The target is a response regulator from Lentisphaeria bacterium.

Target sequence: MDVVIVDDALLIQMHLKSFFKNVMKYNVVATGNDGIAAVELYKDFKPDLLTLDLSMPNKNGTDALREILEFDPKARVIICSAITDANKITETLNMGACCYIKKPLIFSDPEYILQIKEDIAEALED

Starting nanobody sequence, with each chain numbered sequentially: QVQLVESGGGLVQAGGSLRLSCAASRSLRSFNSIGWYRQAPGKQRELVADIISSTFLNYADSVKGRFTIARDNAKNTAYLQMNSLKPEDTAVYYCNAIPRRGGGEQLWGQGTQVTVSS

Here is the predicted structure of the unmutated complex.
Amino acid sequence: MDVVIVDDALLIQMHLKSFFKNVMKYNVVATGNDGIAAVELYKDFKPDLLTLDLSMPNKNGTDALREILEFDPKARVIICSAITDANKITETLNMGACCYIKKPLIFSDPEYILQIKEDIAEALED
Amino acid sequence: QVQLVESGGGLVQAGGSLRLSCAASRSLRSFNSIGWYRQAPGKQRELVADIISSTFLNYADSVKGRFTIARDNAKNTAYLQMNSLKPEDTAVYYCNAIPRRGGGEQLWGQGTQVTVSS
């Protein structure tokens, strides 16, 4: 499983990279820091999954999600965000995001890790 | 085929409480989200609350602090506890779910009427 991680916070990129590598045993093939990079990296790598922050410079995550899904309706995009607006959160799922992970990332909690791992695995099945 | 069945609606006085249930014909873990929307006459359907993935309870601002969403995975049922009800909460409440594999397609229940009298 190839993963692209897009988030403008380096610490979030590092935590997600460690999680996918060590917990999921997935291959992180690229990282990006804005919505333009999200679209370009998806097109270049066509990863099995892309994680996407919603609050990024240049092109916000919602616009990037839309463009990725227009390019590839089967794209598996996981939203990873600190946004608290309930309608915005649910809108990303209605648009076709396959999973949502709310920040902060509580990777110190084994139960949280197991829940996130199972959600991602189910989102990628079939 | 997946079915969602709401129950628990009714007539209640302002300040009262109701508990809605949404029974799913399939494991709740097969959904990216499960929750409720509502629609008052002449208004657009709006999100009330949902459970997103397995880790996040998501509430519309108009219901925060008054409504609580929960789920029981063993019974494949989601619950909406509605406290401190107001006349503006009067609406048809629809259970909604987004399957993990559905590409954003939504599943809807038939709706249950909630009427809050002043």

All structures and binding outcomes here are computed predictions, not measurements.

## Mutant 1: S53Y

What happens when S53Y puts an aromatic ring into CDR2?

Predicted affinity decreases sharply, and the starting design remains the current lead. Binder S53 hydrogen-bonds to the backbone of target Y100 and rests against target D119. With tyrosine, the binder cannot be placed reliably, perhaps because the ring needs more room than this site offers.

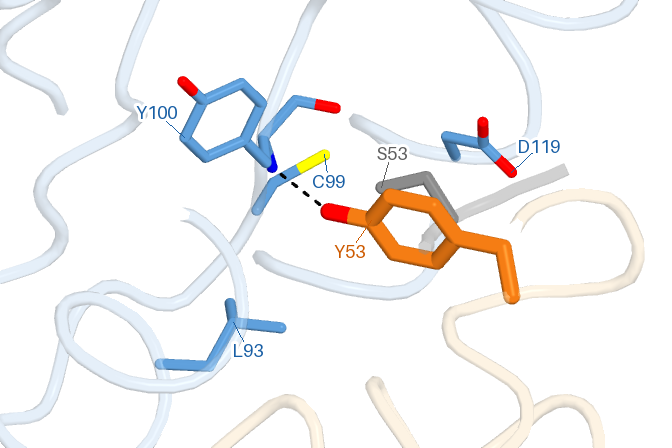
S53Y is shown with the old side chain gray, the new one orange, and target L93, C99, Y100 and D119 blue. Throughout, dashed lines are the polar contacts of just the one model drawn; the text follows the consensus of the predictions, so the two can differ.

## Mutant 2: R101G

How does removing a CDR3 side chain through R101G affect the design?

The mutant is a better predicted binder and becomes the current lead. Binder R101 lies against target D126, whereas glycine makes no lasting contact. The contacts do not explain the gain, though glycine may let the loop settle more comfortably.

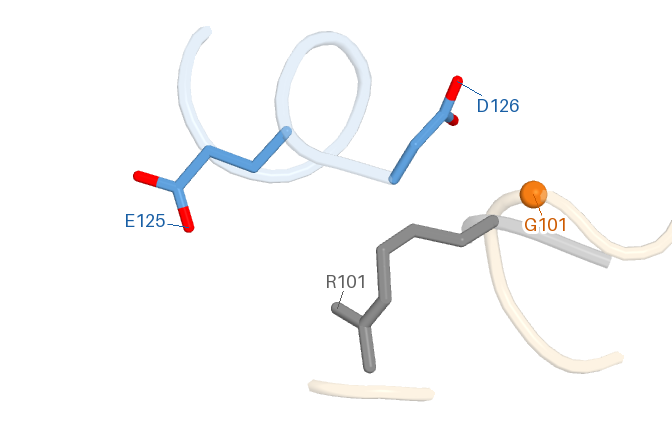
R101G is shown with target E125 and D126.

## Mutant 3: G103P

What follows from stiffening CDR3 with G103P?

The calculation strongly disfavors it, so it is dropped. Binder G103 grazes target N94, M95 and G96. Proline sits more firmly against G96, but binder N32 loses its hydrogen bond to the target C98 backbone, suggesting that the restricted loop disturbs neighboring CDR1.

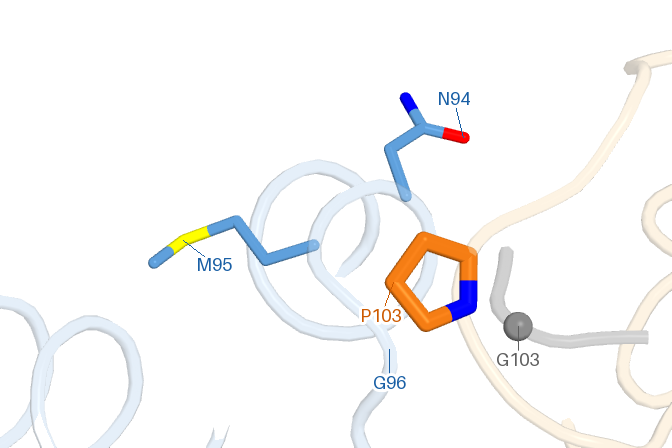
G103P appears beside target N94, M95 and G96.

## Mutant 4: N58D and I98L

How do N58D in CDR2 and I98L in CDR3 fare together?

They give a far poorer predicted binder, and neither is kept. Binder N58 hydrogen-bonds to target T90 and the A86 backbone, while binder I98 meets target L93 and N94. The mutant has no dependable bound arrangement. Aspartate lacks asparagine's donor group and leucine branches differently, so either could be responsible.

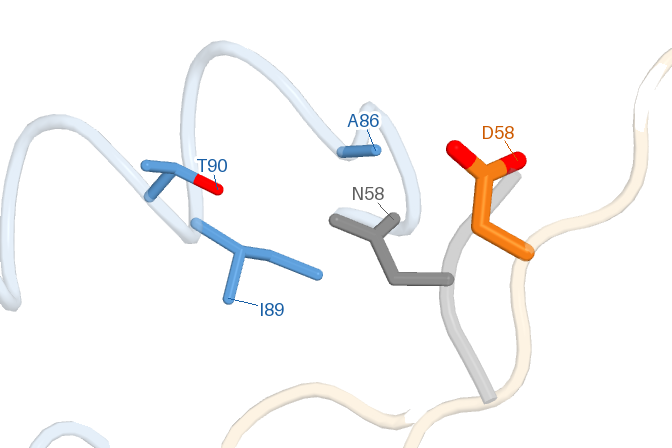
N58D is shown with target A86, I89 and T90.

## Mutant 5: T55P and G103Y

What does pairing T55P in CDR2 with G103Y in CDR3 do?

Predicted affinity falls steeply, leaving the current lead in place. Beforehand, binder T55 touches target Q115 and binder G103 skims target N94 through G96. Afterward, the binding geometry is uncertain. Proline removes a backbone NH and tyrosine adds bulk, and either might distort its loop.

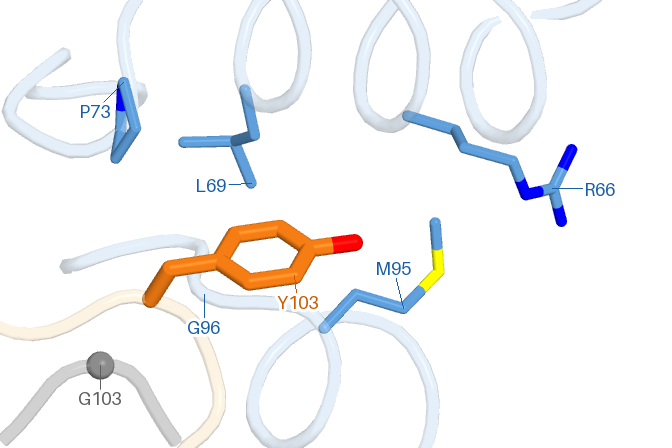
G103Y is shown with target R66, L69, P73, M95 and G96.

## Mutant 6: N32A and G103P

What if G103P in CDR3 comes with N32A in CDR1?

The pair is favored by the calculation, and both join R101G in the current lead. Binder A32 keeps asparagine's contact with target L93 but gives up its hydrogen bonds to the target A97 and C98 backbone. Binder P103, like glycine, only brushes target N94 through G96.

Elsewhere, binder R29 gains a salt bridge to target E125, and binder S53 and S54 gain hydrogen bonds to target D119. Binder L47, D50 and I52 lose their respective contacts with target A86, T90 and L93. Since G103P alone is disfavored, N32A makes the difference here, possibly by letting the interface readjust around the proline. N32A alone is untested.

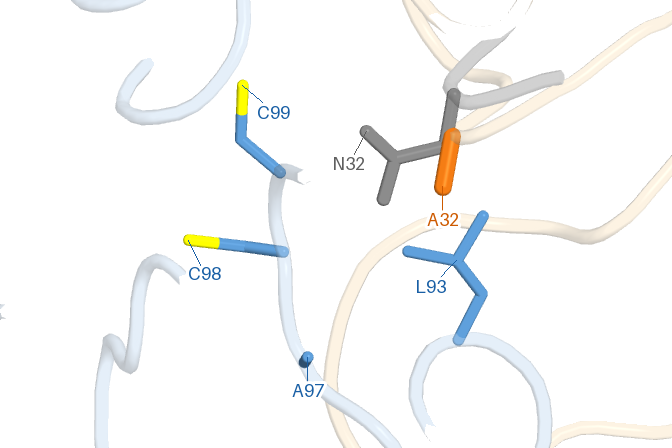
N32A appears beside target L93, A97, C98 and C99.

## Mutant 7: A32V and I98K

How does the design respond to A32V in CDR1 and I98K in CDR3?

It becomes a much poorer predicted binder, so both are discarded. Binder A32 and I98 both contact target L93, with I98 also reaching target T90. No trustworthy complex emerges for the mutant. Burying a lysine charge beside leucine is plausibly costly, although valine's extra bulk may contribute.

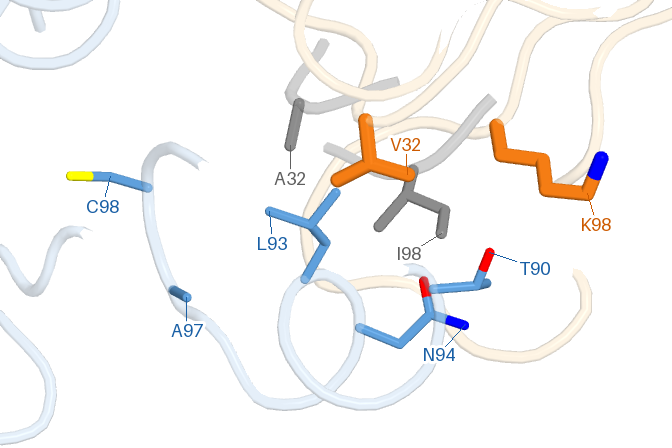
A32V and I98K are shown with target T90, L93, N94, A97 and C98.

## Mutant 8: S54R and N58I

What comes of the CDR2 replacements S54R and N58I?

Predicted affinity increases, and both enter the current lead. Binder S54 hydrogen-bonds to target D119. Arginine keeps the backbone bond, extends along target Q115 and forms salt bridges with target E118, D119 and E122. Binder N58, by now only loosely near target T84 and I89, becomes an isoleucine nestled against target A86.

A long cation suits the acidic helix, and a nonpolar side chain suits alanine, but their contributions cannot be separated.

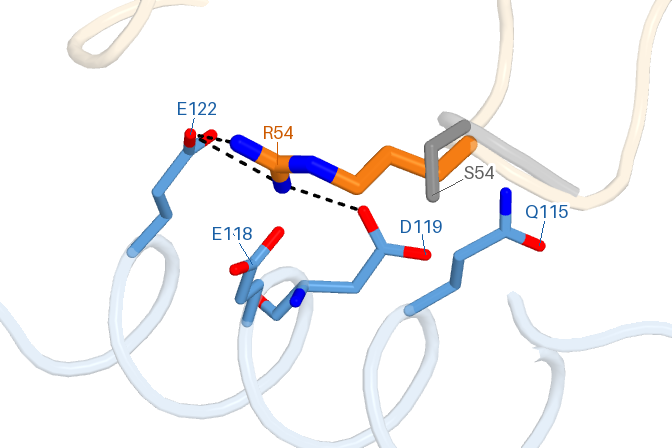
S54R is shown with target Q115, E118, D119 and E122.

## Mutant 9: I52K

What is the effect of adding a charge to CDR2 with I52K?

The replacement is disfavored by the calculation, so isoleucine stays. Binder I52 lies against target I89 and Y100. Lysine retains I89, reaches target L93 and hydrogen-bonds to target T90, but loses Y100. This largely hydrophobic patch seems to prefer a nonpolar partner even over an added hydrogen bond.

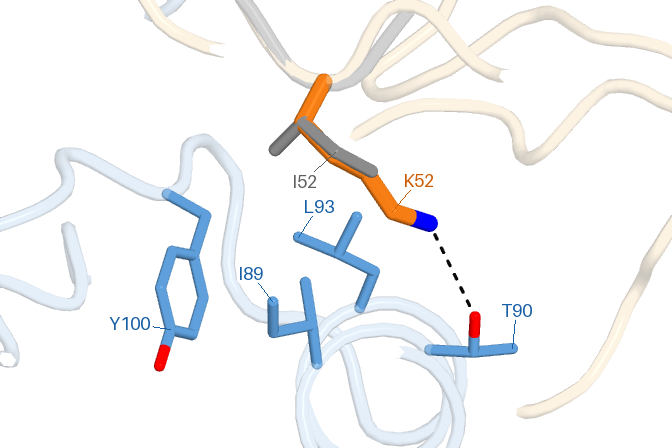
I52K appears with target I89, T90, L93 and Y100.

## Mutant 10: R54K and R100I

What results from R54K in CDR2 together with R100I in CDR3?

Predicted affinity decreases greatly, and both arginines are retained. Binder R54 engages the target's acidic helix. Binder R100 pairs with target E122, touches target A123 and hydrogen-bonds to the target C98 backbone. The mutant's placement is unresolved. Lysine keeps the charge without arginine's broad hydrogen-bonding head, and isoleucine offers neither, so both replacements may matter.

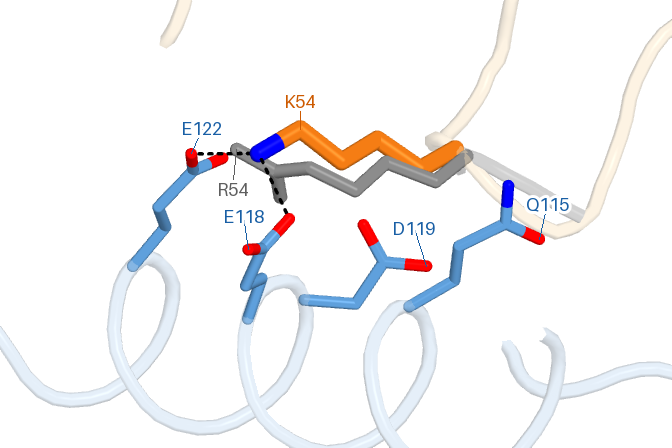
R54K is shown with target Q115, E118, D119 and E122.

## Mutant 11: R54S and R100L

How do the same positions respond to R54S and R100L?

The calculation heavily disfavors this pair, and the current lead stands. Without these arginines and their salt bridges to the target's acidic helix, no convincing complex is found. Earlier leads tolerate serine at binder position 54, which points toward the loss of R100 without isolating it.

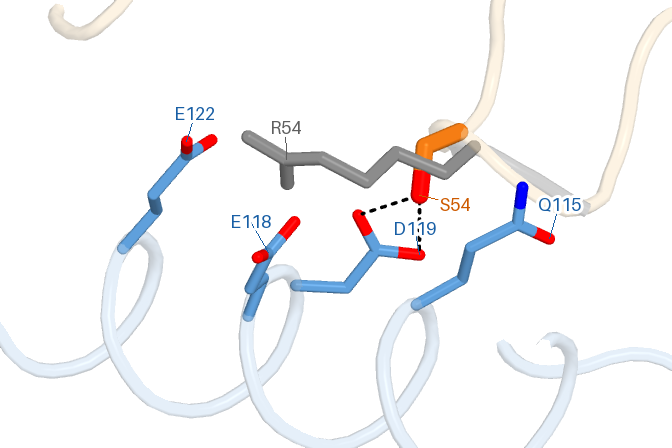
R54S appears beside target Q115, E118, D119 and E122.

## Mutant 12: S33F and G102P

What do S33F in CDR1 and G102P in CDR3 bring?

The result is a poorer predicted binder and is set aside. Binder F33 turns serine's glancing contact with target L93 into a firm one. Binder P102 settles against target L69, P73 and G96, where glycine only skims the surface. However, binder Q106 no longer rests against target N94, so the added contacts may come at the expense of the existing fit.

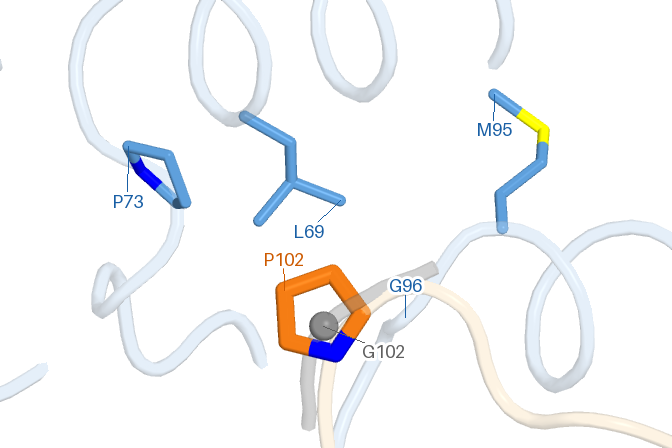
G102P is shown with target L69, P73, M95 and G96.

## Mutant 13: A32V and I98A

What happens when A32V enlarges a CDR1 side chain while I98A shrinks one in CDR3?

A large drop in predicted affinity rules the pair out. Binder A98 loses isoleucine's hold on target T90, L93 and N94, while binder V32 spreads from L93 across that patch. The binder shifts and forms new hydrogen bonds, but its R29 loses the salt bridge to target E122, and its I52 and I58 leave target Y100 and A86. Covering the patch from another loop apparently misaligns the rest.

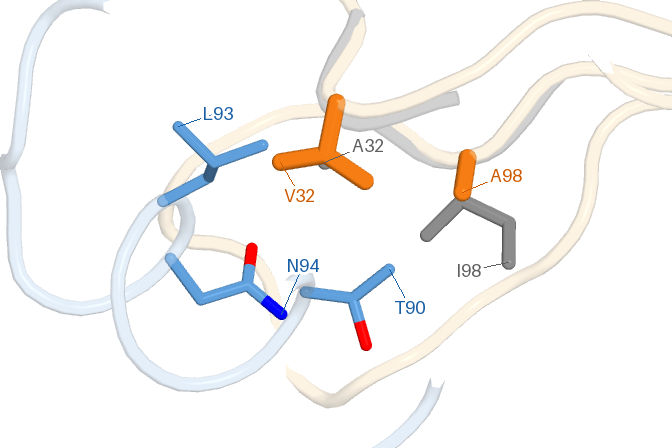
A32V and I98A are shown with target T90, L93 and N94, with the old binder laid onto the new pose.

## Mutant 14: R29A and S53K

What if R29A and S53K move a positive charge from CDR1 to CDR2?

The mutant is a far poorer predicted binder and is not adopted. Binder A29 still touches target E122 but lacks arginine's salt bridges to E122 and E125. Binder K53 replaces a lightly engaged serine, bridging to E122 and pressing against target C99, D119 and A123. Neighboring contacts rearrange, with binder I52 trading target I89 for L93. The lost salt bridges, crowding at position 53, or both could be responsible.

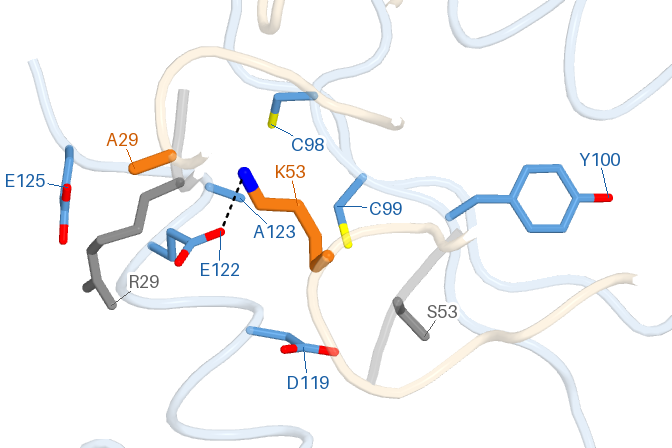
S53K and R29A are shown with target C99, D119, E122, A123 and E125.

## Mutant 15: S33T and I52N

How do S33T in CDR1 and I52N in CDR2 compare with the current lead?

They are strongly disfavored by the calculation, and neither is carried forward. Binder T33 meets target L93 more closely than serine does, but binder N52 loses target Y100 and only grazes target I89 and L93. As with I52K, lost hydrophobic contact is a likely cause, though S33T may share the blame.

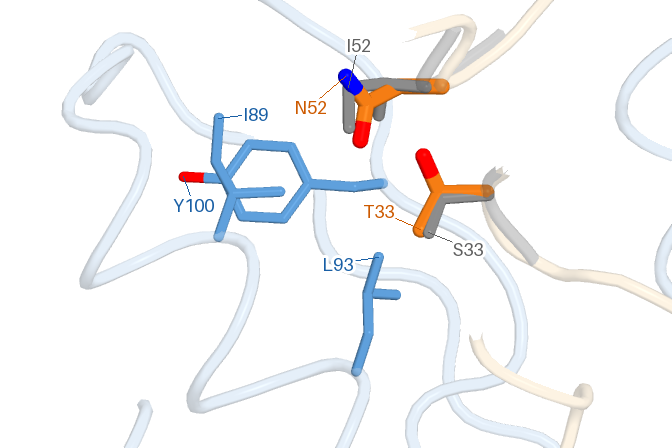
I52N and S33T appear with target I89, L93 and Y100.

## What the target wants

The best design carries N32A, S54R, N58I, R101G and G103P. It is a far better predicted binder than the start, with a confidently modelled interface.

Its sequence is: QVQLVESGGGLVQAGGSLRLSCAASRSLRSFASIGWYRQAPGKQRELVADIISRTFLIYADSVKGRFTIARDNAKNTAYLQMNSLKPEDTAVYYCNAIPRGGPGEQLWGQGTQVTVSS

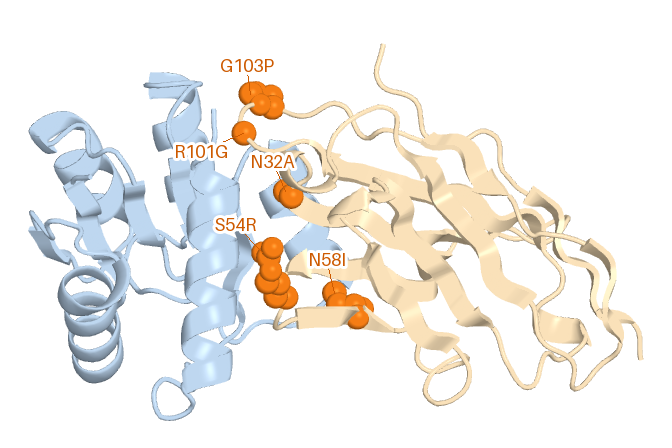
The whole final complex shows the target in pale blue, the binder in pale orange and the changed side chains as orange spheres.

The predictions favor arginines at binder positions 29, 54 and 100, facing the acidic stretch of target E118, D119, E122 and E125, with support from framework R71. They also favor nonpolar side chains nearby: binder I52 and F56 against target I89 and Y100, binder I58 against target A86, and binder A32 and I98 against target L93. Binder G104 and Q106 add hydrogen bonds to target N94.

The calculation disfavors bulk at binder position 53, charged or polar residues at 52, and proline at 103 while N32 remains. Mutants that replace I98, enlarge S33 or remove the arginines at 29, 54 or 100 are also poorer predicted binders, although that evidence comes entirely from paired replacements.